A proline inside a helix is the oddest feature of this site. It belongs to the target, a plasmid mobilization relaxosome protein (MobC) from Lachnospiraceae, and it has an arginine just before it and leucines close by. The binder is a 66-residue minibinder. Every structure and every binding outcome here is computed, not measured, and may be mistaken.

Target sequence: MRNRSHSVMVRMDDAEYAQFCVNVIKSGQTKQAYVTNAVLHVPVMPKSELEEVKKICKIMDDNNRQLRGIAVNINQMTKQLHTFSEIPQLKKLQELEELLNQIREEGERPWQLIRSLLSRQKSMPD
Starting binder sequence: MDPEEFLKQLRRLAEKVGNEKALKAIDEVEEALKEPPEDPLDGLIKIVKAYLKMNKIAYEILKSLQ

The predicted pose of the binder on its target:
């Protein structure tokens, strides 16, 4: 009894087929195993979700730009206040600088993920 | 910069993809922002903290789509 009872035809041009054959050989798998494994691990995002992701990316970009402007202002305030006796305000400014630095340092990972998701969807045929 | 707009868009995405953990985290950020600040710097601290949490929520939603 055949466990794989469904088939799909895929047509490739010469360059696509040559690359496919190279990948199959490198993998050490059969063509069947290679294709099945590759297809089952490709994430697929519906176009409606992709549009929401694009909106989130734009908002994050706009917010990051505004946060950089705020960080400059906070740095200036911290320099002016370091000679003042108001220790609670200086501590709040230092906390703000730490939080803004944390956002900058942690911001690269989400952008790498977003770029990967958008690039994968762009390379797929409509 | 308006944390309400970011939260609104995060909620739309979390609902669309069915991410209940993200929806709960969004609710917590909204509740935290309802508390009135003690002074203008406290207000900025609360907003920046909310933004850090929203970035983490966005990352977790996007990661769950892989």
């Amino acid at each position: 009894m055949r466990n794989r009872s469904h088939s799909v035809m895929v047509r490739m041009d010469d360059a696509e087929y040559a690359q496919f054959c190279v990948n199959v050989i490198k993998s050490g798998q059969t063509k069947q195993a290679y294709v099945t494994n590759a297809v089952l691990h490709v994430p697929v995002m519906p176009k409606s979700e992709l549009e929401e992701v694009k909106k989130i990316c734009k908002i994050m970009d706009d917010n990051n730009r505004q946060l950089r402007g705020i960080a400059v202002n906070i740095n200036q305030m911290t320099k002016q206040l370091h000679t003042f006796s108001e220790i609670p305000q200086l501590k709040k400014l230092q906390e703000l600088e730490e939080l803004l630095n944390q956002i900058r340092e942690e911001g690269e990972r989400p952008w790498q993920l977003i770029r990967s998701l958008l690039s994968r969807q762009k390379s797929m045929p409509d | 910069m308006d944390p309400e707009e970011f939260l609104k868009q995060l909620r739309r995405l979390a609902e669309k993809v069915g991410n209940e953990k993200a929806l709960k985290a969004i609710d917590e950020v909204e509740e935290a922002l309802k508390e009135p600040p003690e002074d203008p710097l406290d207000g900025l601290i609360k907003i920046v903290k909310a933004y850090l949490k929203m970035n983490k929520i966005a990352y977790e939603i996007l990661k769950s789509l892989q």

The proline is P110. The binder's helix 3 runs past it, with Y59 and L62 against it, and continues along a greasy strip of the target that includes L96, L99 and I103. The binder's helix 1 covers another stretch, from S48 to M60, where charged residues give way to I56, I59 and M60. Each round below mutates the working design, which changes only when a round is predicted to improve it.

Q: Is there any binding penalty from F6->L, near the start of the binder's helix 1?
A: None predicted, and no bonus either, so the working design stays as it is. F6 lies on the target's I56, I59 and M60; L6 keeps I59, adds N63 and loses the other two. Leucine is smaller but still greasy, which may be why little changes.

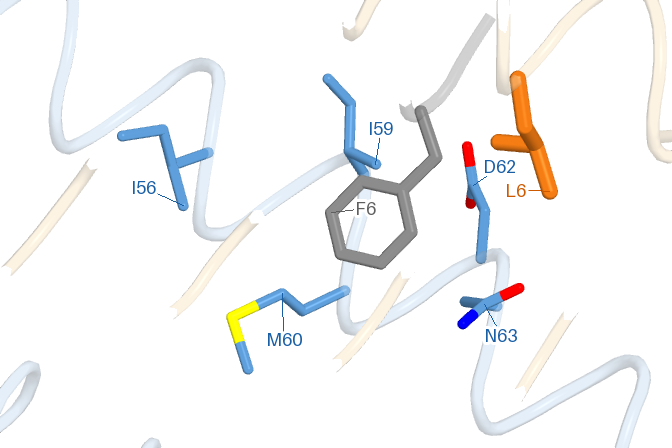
F6->L in close-up, old side chain gray, new one orange, with target residues I56, I59, M60, D62 and N63 in blue. Throughout, dashed lines are the polar contacts of just the one model drawn; some don't hold up in repeat predictions, and the text doesn't count them.

Q: Should K16->Y + L41->Q be considered a gain-of-binding variant?
A: No, it is predicted to lose binding, and the working design is kept. K16, on helix 1, rests against the target's S48, E49 and E52, where its positive charge suits the two acids. L41, at the start of helix 3, covers Q89, K92 and L93. The mutant's placement is too uncertain to read new contacts, and the round can't say which mutation does the harm.

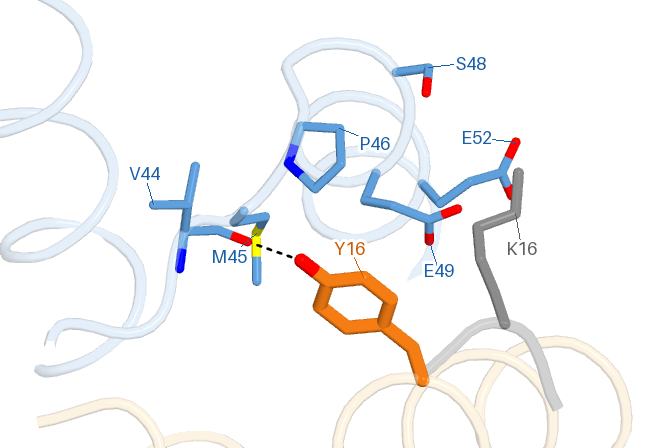
K16->Y in close-up, with target residues V44, M45, P46, S48, E49 and E52.

Q: After F6->W + L41->M, how well does this binder bind?
A: Probably less well than before, so the working design stands. F6 starts on I56, I59 and M60 of the target, and L41 on Q89, K92 and L93. Again the predicted placement is unreliable, so the contacts offer no explanation, and the two mutations can't be told apart.

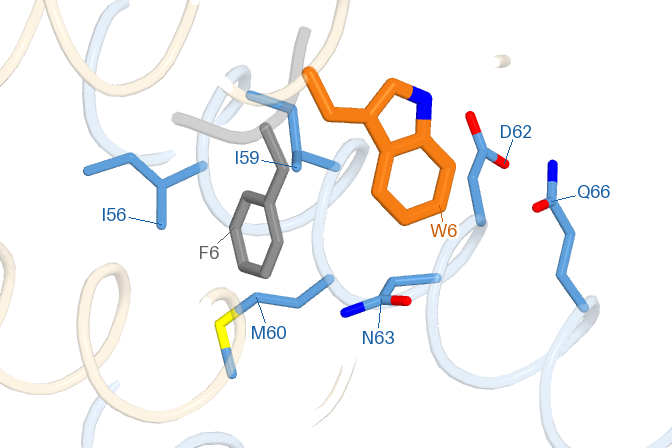
F6->W in close-up, with target residues I56, I59, M60, D62, N63 and Q66.

Q: How would Y59->I + K63->E, both late in helix 3, change the interaction with the target?
A: It is predicted to strengthen it, and the double mutant becomes the working design. Y59 touches the target's R109, P110 and L113; I59 keeps the first two. K63 hardly reaches L113, whereas E63 rests on it and forms a salt bridge with R109. That pairing of opposite charges is a likely contributor, though the round doesn't separate it from the change at 59.

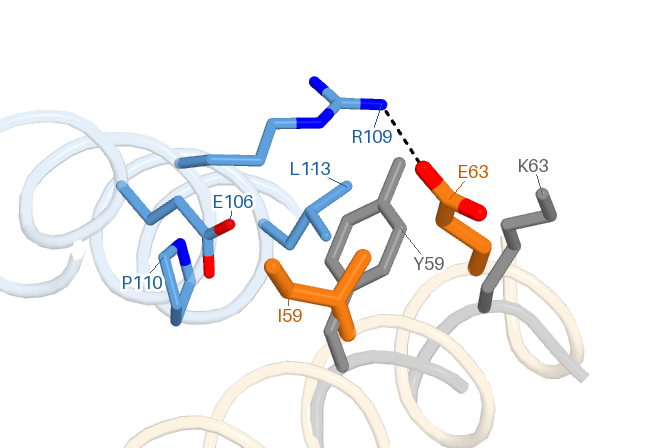
Y59->I and K63->E in close-up, with target residues E106, R109, P110 and L113.

Q: Is there any binding penalty from R12->E, on helix 1?
A: Yes, a penalty is predicted, and the mutation is dropped. R12 rests on the target's E52, with the like-charged K55 nearby. E12 keeps no steady contact with the target. A negative side chain would be repelled by E52 rather than attracted, which probably matters more than relief from K55.

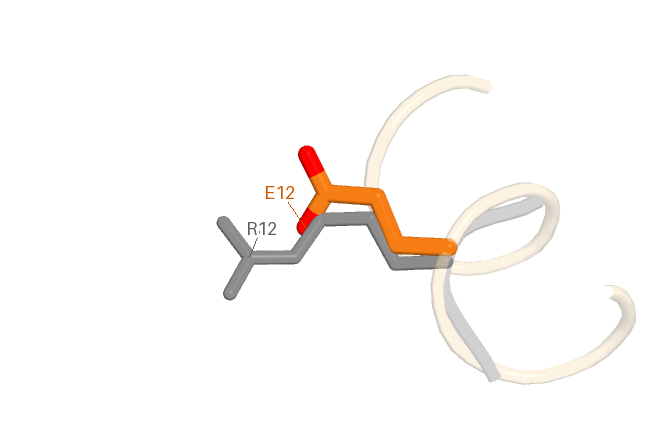
R12->E in close-up, the old binder laid onto the new pose, with no target residue close enough to be drawn.

Q: Should I45->F + I59->M, both on helix 3, be considered a gain-of-binding variant?
A: No, the prediction is a loss of binding, and the working design is unchanged. I45 covers the target's K92, E95 and L96; F45 gives up K92 and E95 and moves onto L96 and L99. M59 keeps R109 and P110 and adds L113. On helix 1, F6 and L10 both lose I56. The larger ring at 45 may fit poorly, but the pair leaves the cause open.

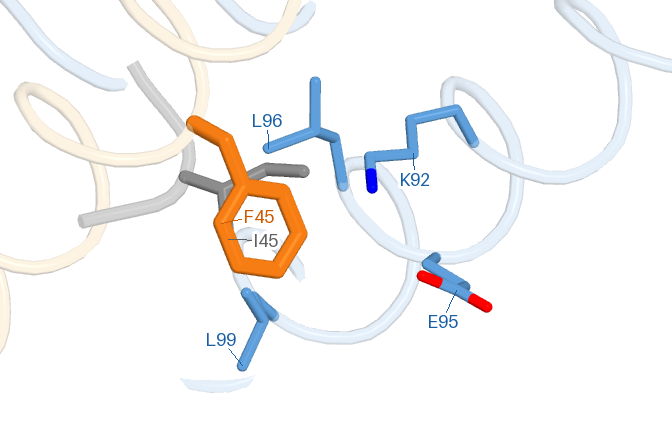
I45->F in close-up, with target residues K92, E95, L96 and L99.

Q: After L10->I, on helix 1, how well does this binder bind?
A: Probably less well than before, so L10 stays. Both side chains touch the target's I56, and the only loss is far away, where L62 no longer reaches I114. The contacts don't really explain the result; isoleucine's different shape may suit this spot less well.

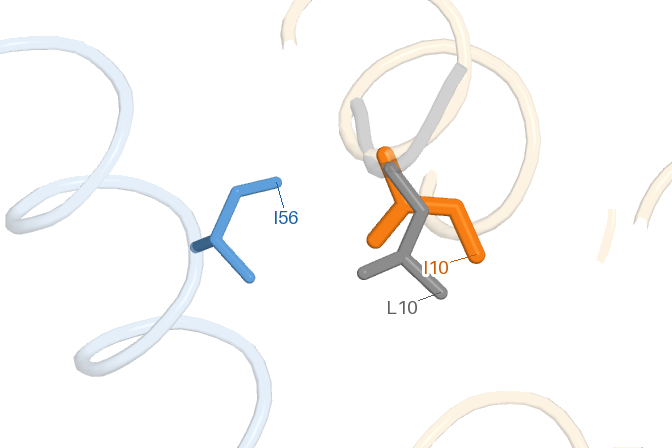
L10->I in close-up, with target residue I56.

Q: How would F6->W + L44->V change the interaction with the target?
A: It is predicted to weaken it, and the working design holds. W6 keeps the target's I59 and M60 but loses I56, while V44, on helix 3, still touches L96 as L44 does. Tryptophan may be too bulky for the place phenylalanine fills, though the shorter side chain at 44 could share the blame.

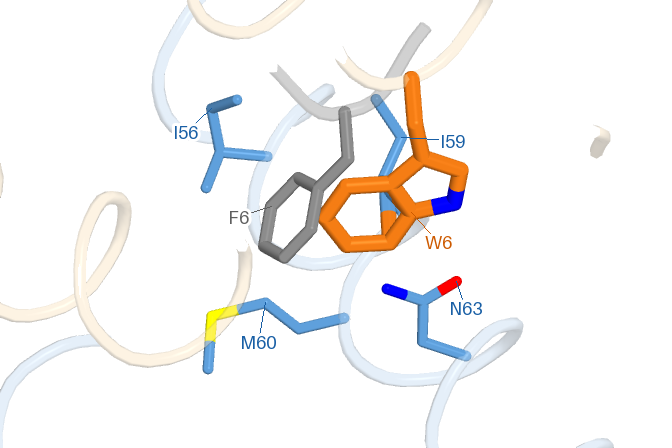
F6->W in close-up, with target residues I56, I59, M60 and N63.

Q: Is there any binding penalty from Q9->P + V48->F?
A: None; a bonus is predicted, and both mutations enter the working design. On helix 1, Q9 touches the target's I59, and P9 touches I56 as well. On helix 3, V48 sits on L96, L99 and L100; F48 keeps all three and adds L67 and I74. A large greasy ring among greasy residues is a plausible source of the gain, but P9 may contribute too.

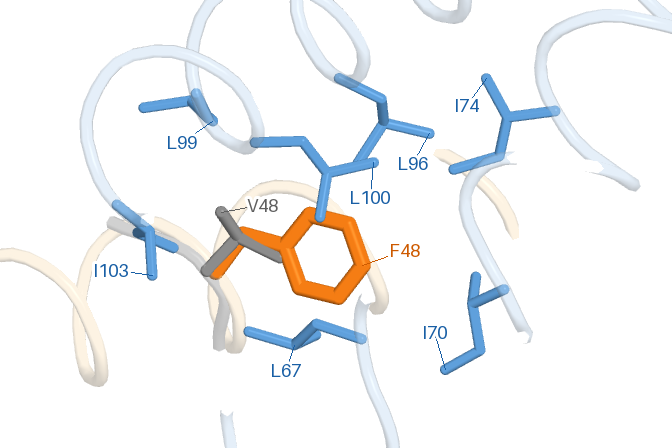
V48->F in close-up, with target residues L67, I70, I74, L96, L99, L100 and I103.

Q: Should Y51->Q + L62->I, both on helix 3, be considered a gain-of-binding variant?
A: No, binding is predicted to be neutral, and the working design is kept. Y51 touches the target's N63; Q51 hydrogen-bonds to it and also reaches L67 and I103. L62 covers V53, P110 and L113, and I62 loses P110. Position 62 stays greasy, which may help limit any harm.

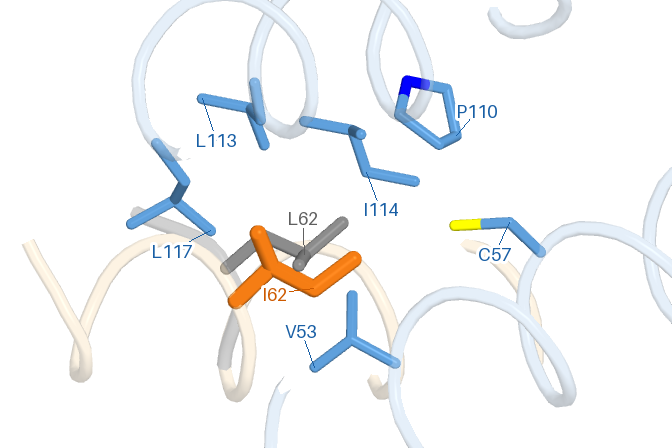
L62->I in close-up, with target residues V53, C57, P110, L113, I114 and L117.

Q: After L10->I + L44->N, how well does this binder bind?
A: Probably less well than before, and neither mutation is carried forward. I10 still touches the target's I56, and N44 still touches L96, so the contacts at these positions explain nothing. A polar asparagine against a leucine is a likely poor match, but I10 comes along with it and the two can't be separated.

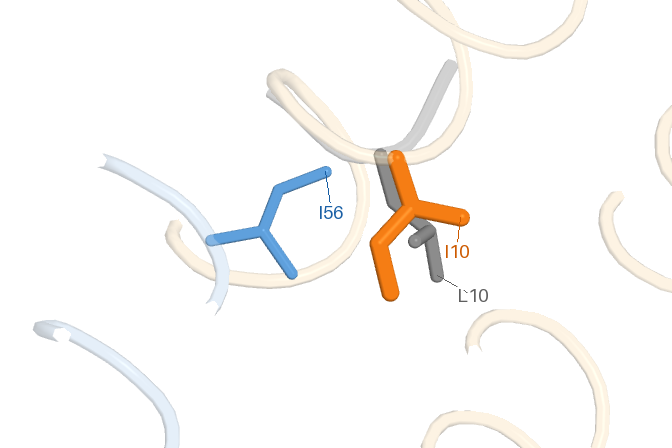
L10->I in close-up, with target residue I56.

Q: How would L52->Y + N55->W, neighbors on helix 3, change the interaction with the target?
A: It is predicted to weaken it, so the working design remains. Y52 keeps L52's contacts with the target's Q102 and I103. N55 touches only M60, while W55 spreads over M60, N64, I103, G107 and P110. More contact doesn't bring better predicted binding here; two bulky side chains may crowd the interface, and the round doesn't show which matters.

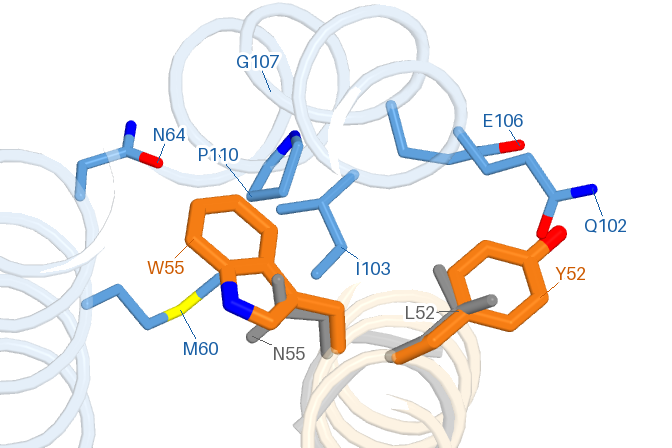
N55->W and L52->Y in close-up, with target residues M60, N64, Q102, I103, E106, G107 and P110.

Q: Is there any binding penalty from N55->L?
A: None; a large bonus is predicted, and L55 joins the working design. N55 touches the target's M60, and L55 adds I103. Some contacts vanish elsewhere, including a salt bridge between the binder's K56 and the target's E106. A greasy side chain of moderate size probably suits M60 and I103 better than a polar one does, and since this is a single mutation, the gain belongs to it.

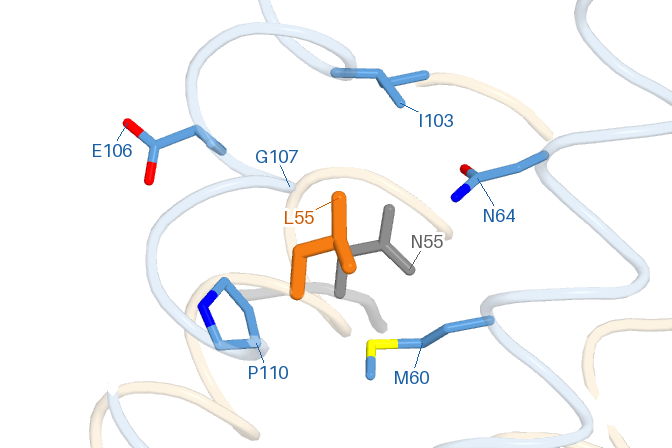
N55->L in close-up, with target residues M60, N64, I103, E106, G107 and P110.

Q: Should L10->N be considered a gain-of-binding variant?
A: No, it is predicted to lose binding, and by a large margin, so L10 stays. N10 still touches the target's I56, just as L10 does, so the contact list alone doesn't show the damage. The likely reason is polarity: asparagine gains little from lying against isoleucine.

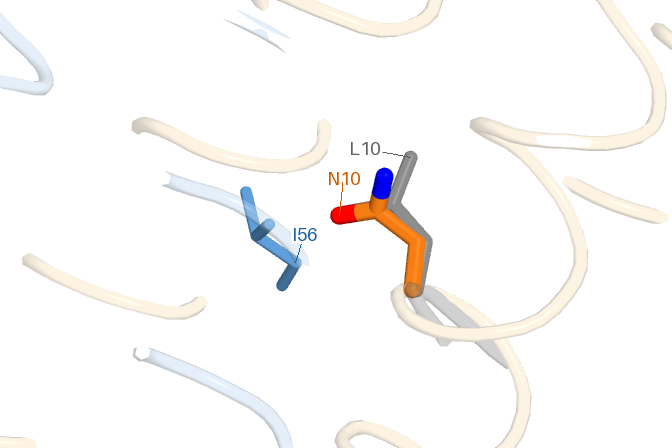
L10->N in close-up, with target residue I56.

Q: After L62->Q, late in helix 3, how well does this binder bind?
A: Probably much less well than before, and the mutation is rejected. L62 covers the target's P110, L113 and I114. Q62 keeps L113 and I114, and its side chain hydrogen-bonds to the backbone of P110 and L113. Those bonds probably don't repay the cost of putting a polar group in a greasy patch.

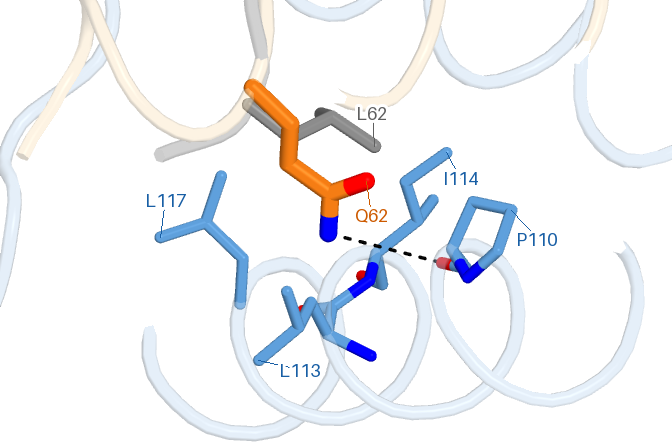
L62->Q in close-up, with target residues P110, L113, I114 and L117.

Q: How would K16->I + I59->E change the interaction with the target?
A: It likely wouldn't change it, and the working design stays put. I16 keeps the target's S48 and E49 but loses E52. E59 still touches R109 and P110, with the like-charged E106 close by. Attraction to R109 may offset repulsion from E106, though a balance between the two mutations is also possible.

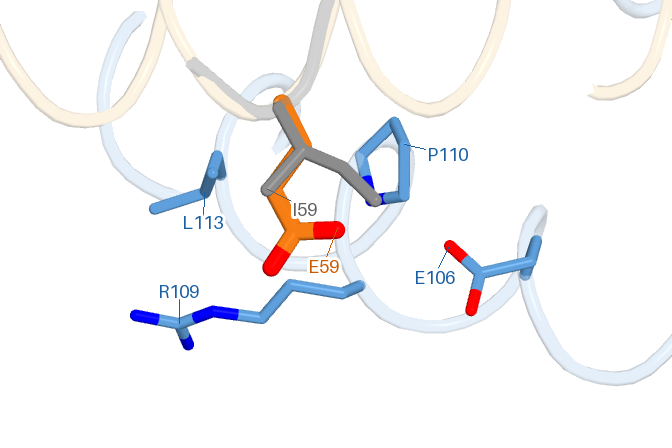
I59->E in close-up, with target residues E106, R109, P110 and L113.

Q: Is there any binding penalty from P3->V + E60->M?
A: None predicted, and no bonus either; the working design is unchanged. Neither position, one on helix 1 and the other on helix 3, has a steady contact with the target before or after. Side chains that don't meet the target would be expected to matter little to binding.

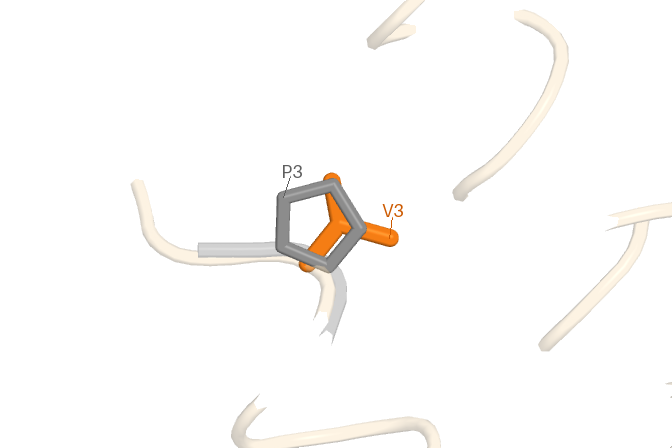
P3->V in close-up, with no target residue close enough to be drawn.

Q: Should L13->F + L41->H be considered a gain-of-binding variant?
A: No, the prediction is that it loses binding, and the working design is retained. On helix 1, L13 touches the target's E49 and E52; F13 drops E49 and gains V53 and I56. On helix 3, L41 covers Q89, K92 and L93, but H41 holds only K92. The smaller reach at 41 may be part of the cost, though F13 could also contribute.

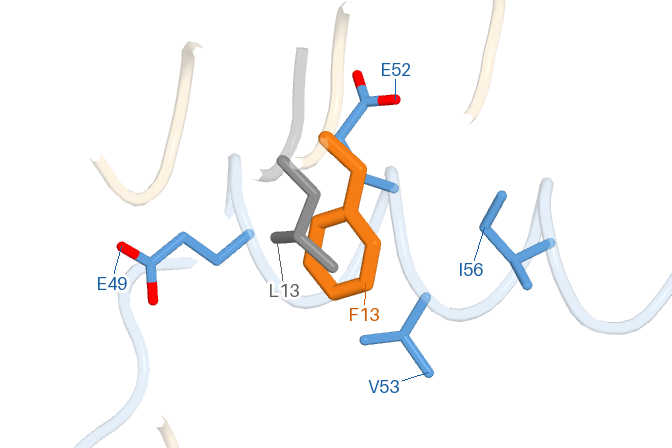
L13->F in close-up, with target residues E49, E52, V53 and I56.

Q: After K16->I + L52->T, how well does this binder bind?
A: Probably about as well as before, so the working design doesn't change. I16 again keeps the target's S48 and E49 without E52. T52 keeps Q102 and I103 but loses E106. Threonine is smaller and more polar than leucine, yet enough contact may remain to avoid a clear loss.

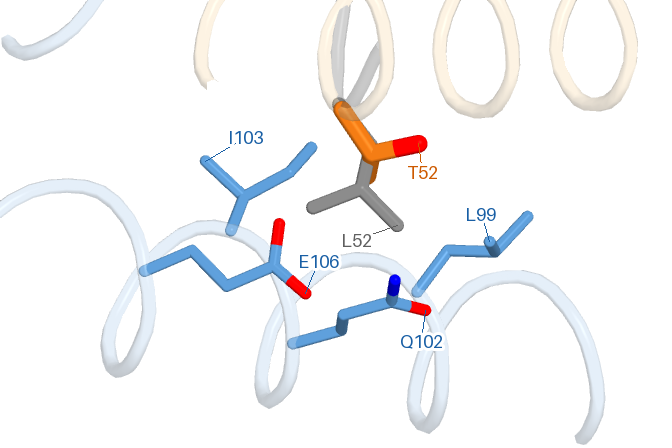
L52->T in close-up, with target residues L99, Q102, I103 and E106.

Q: Which design is the overall best, and how does it differ from the start?
A: It is the working design with Q9->P, V48->F, N55->L, Y59->I and K63->E, predicted to bind far better than the starting one.
Best design sequence: MDPEEFLKPLRRLAEKVGNEKALKAIDEVEEALKEPPEDPLDGLIKIFKAYLKMLKIAIEILESLQ

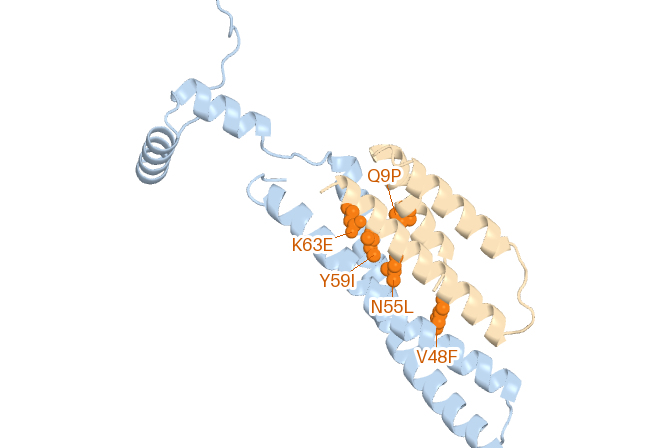
The whole final complex, target pale blue and binder pale orange, with the side chains that differ from the start as orange spheres.

Q: What does this target want from a binder?
A: The predictions favor a greasy core with charges matched around it. On helix 3, position 55 carries the clearest lesson: leucine against M60 and I103 is strongly favored over asparagine, while tryptophan fares poorly in a pair. Position 62 should stay greasy, since glutamine there is costly. Phenylalanine at 48 suits the strip around L96, L99 and L100, though it arrives together with P9.

On helix 1, position 10 wants leucine against I56: isoleucine is worse and asparagine much worse. Position 6 accepts phenylalanine or leucine, and tryptophan appears only in losing pairs. Position 12 favors arginine near E52, not glutamate. At the far end of helix 3, glutamate at 63 can pair with R109, though its gain is shared with I59. Leucine looks safest at 41, where every replacement loses, but always with a partner mutation.

The things to avoid are polar side chains pressed against greasy target residues, charges that face their own kind without compensation, and added bulk valued only because it touches more.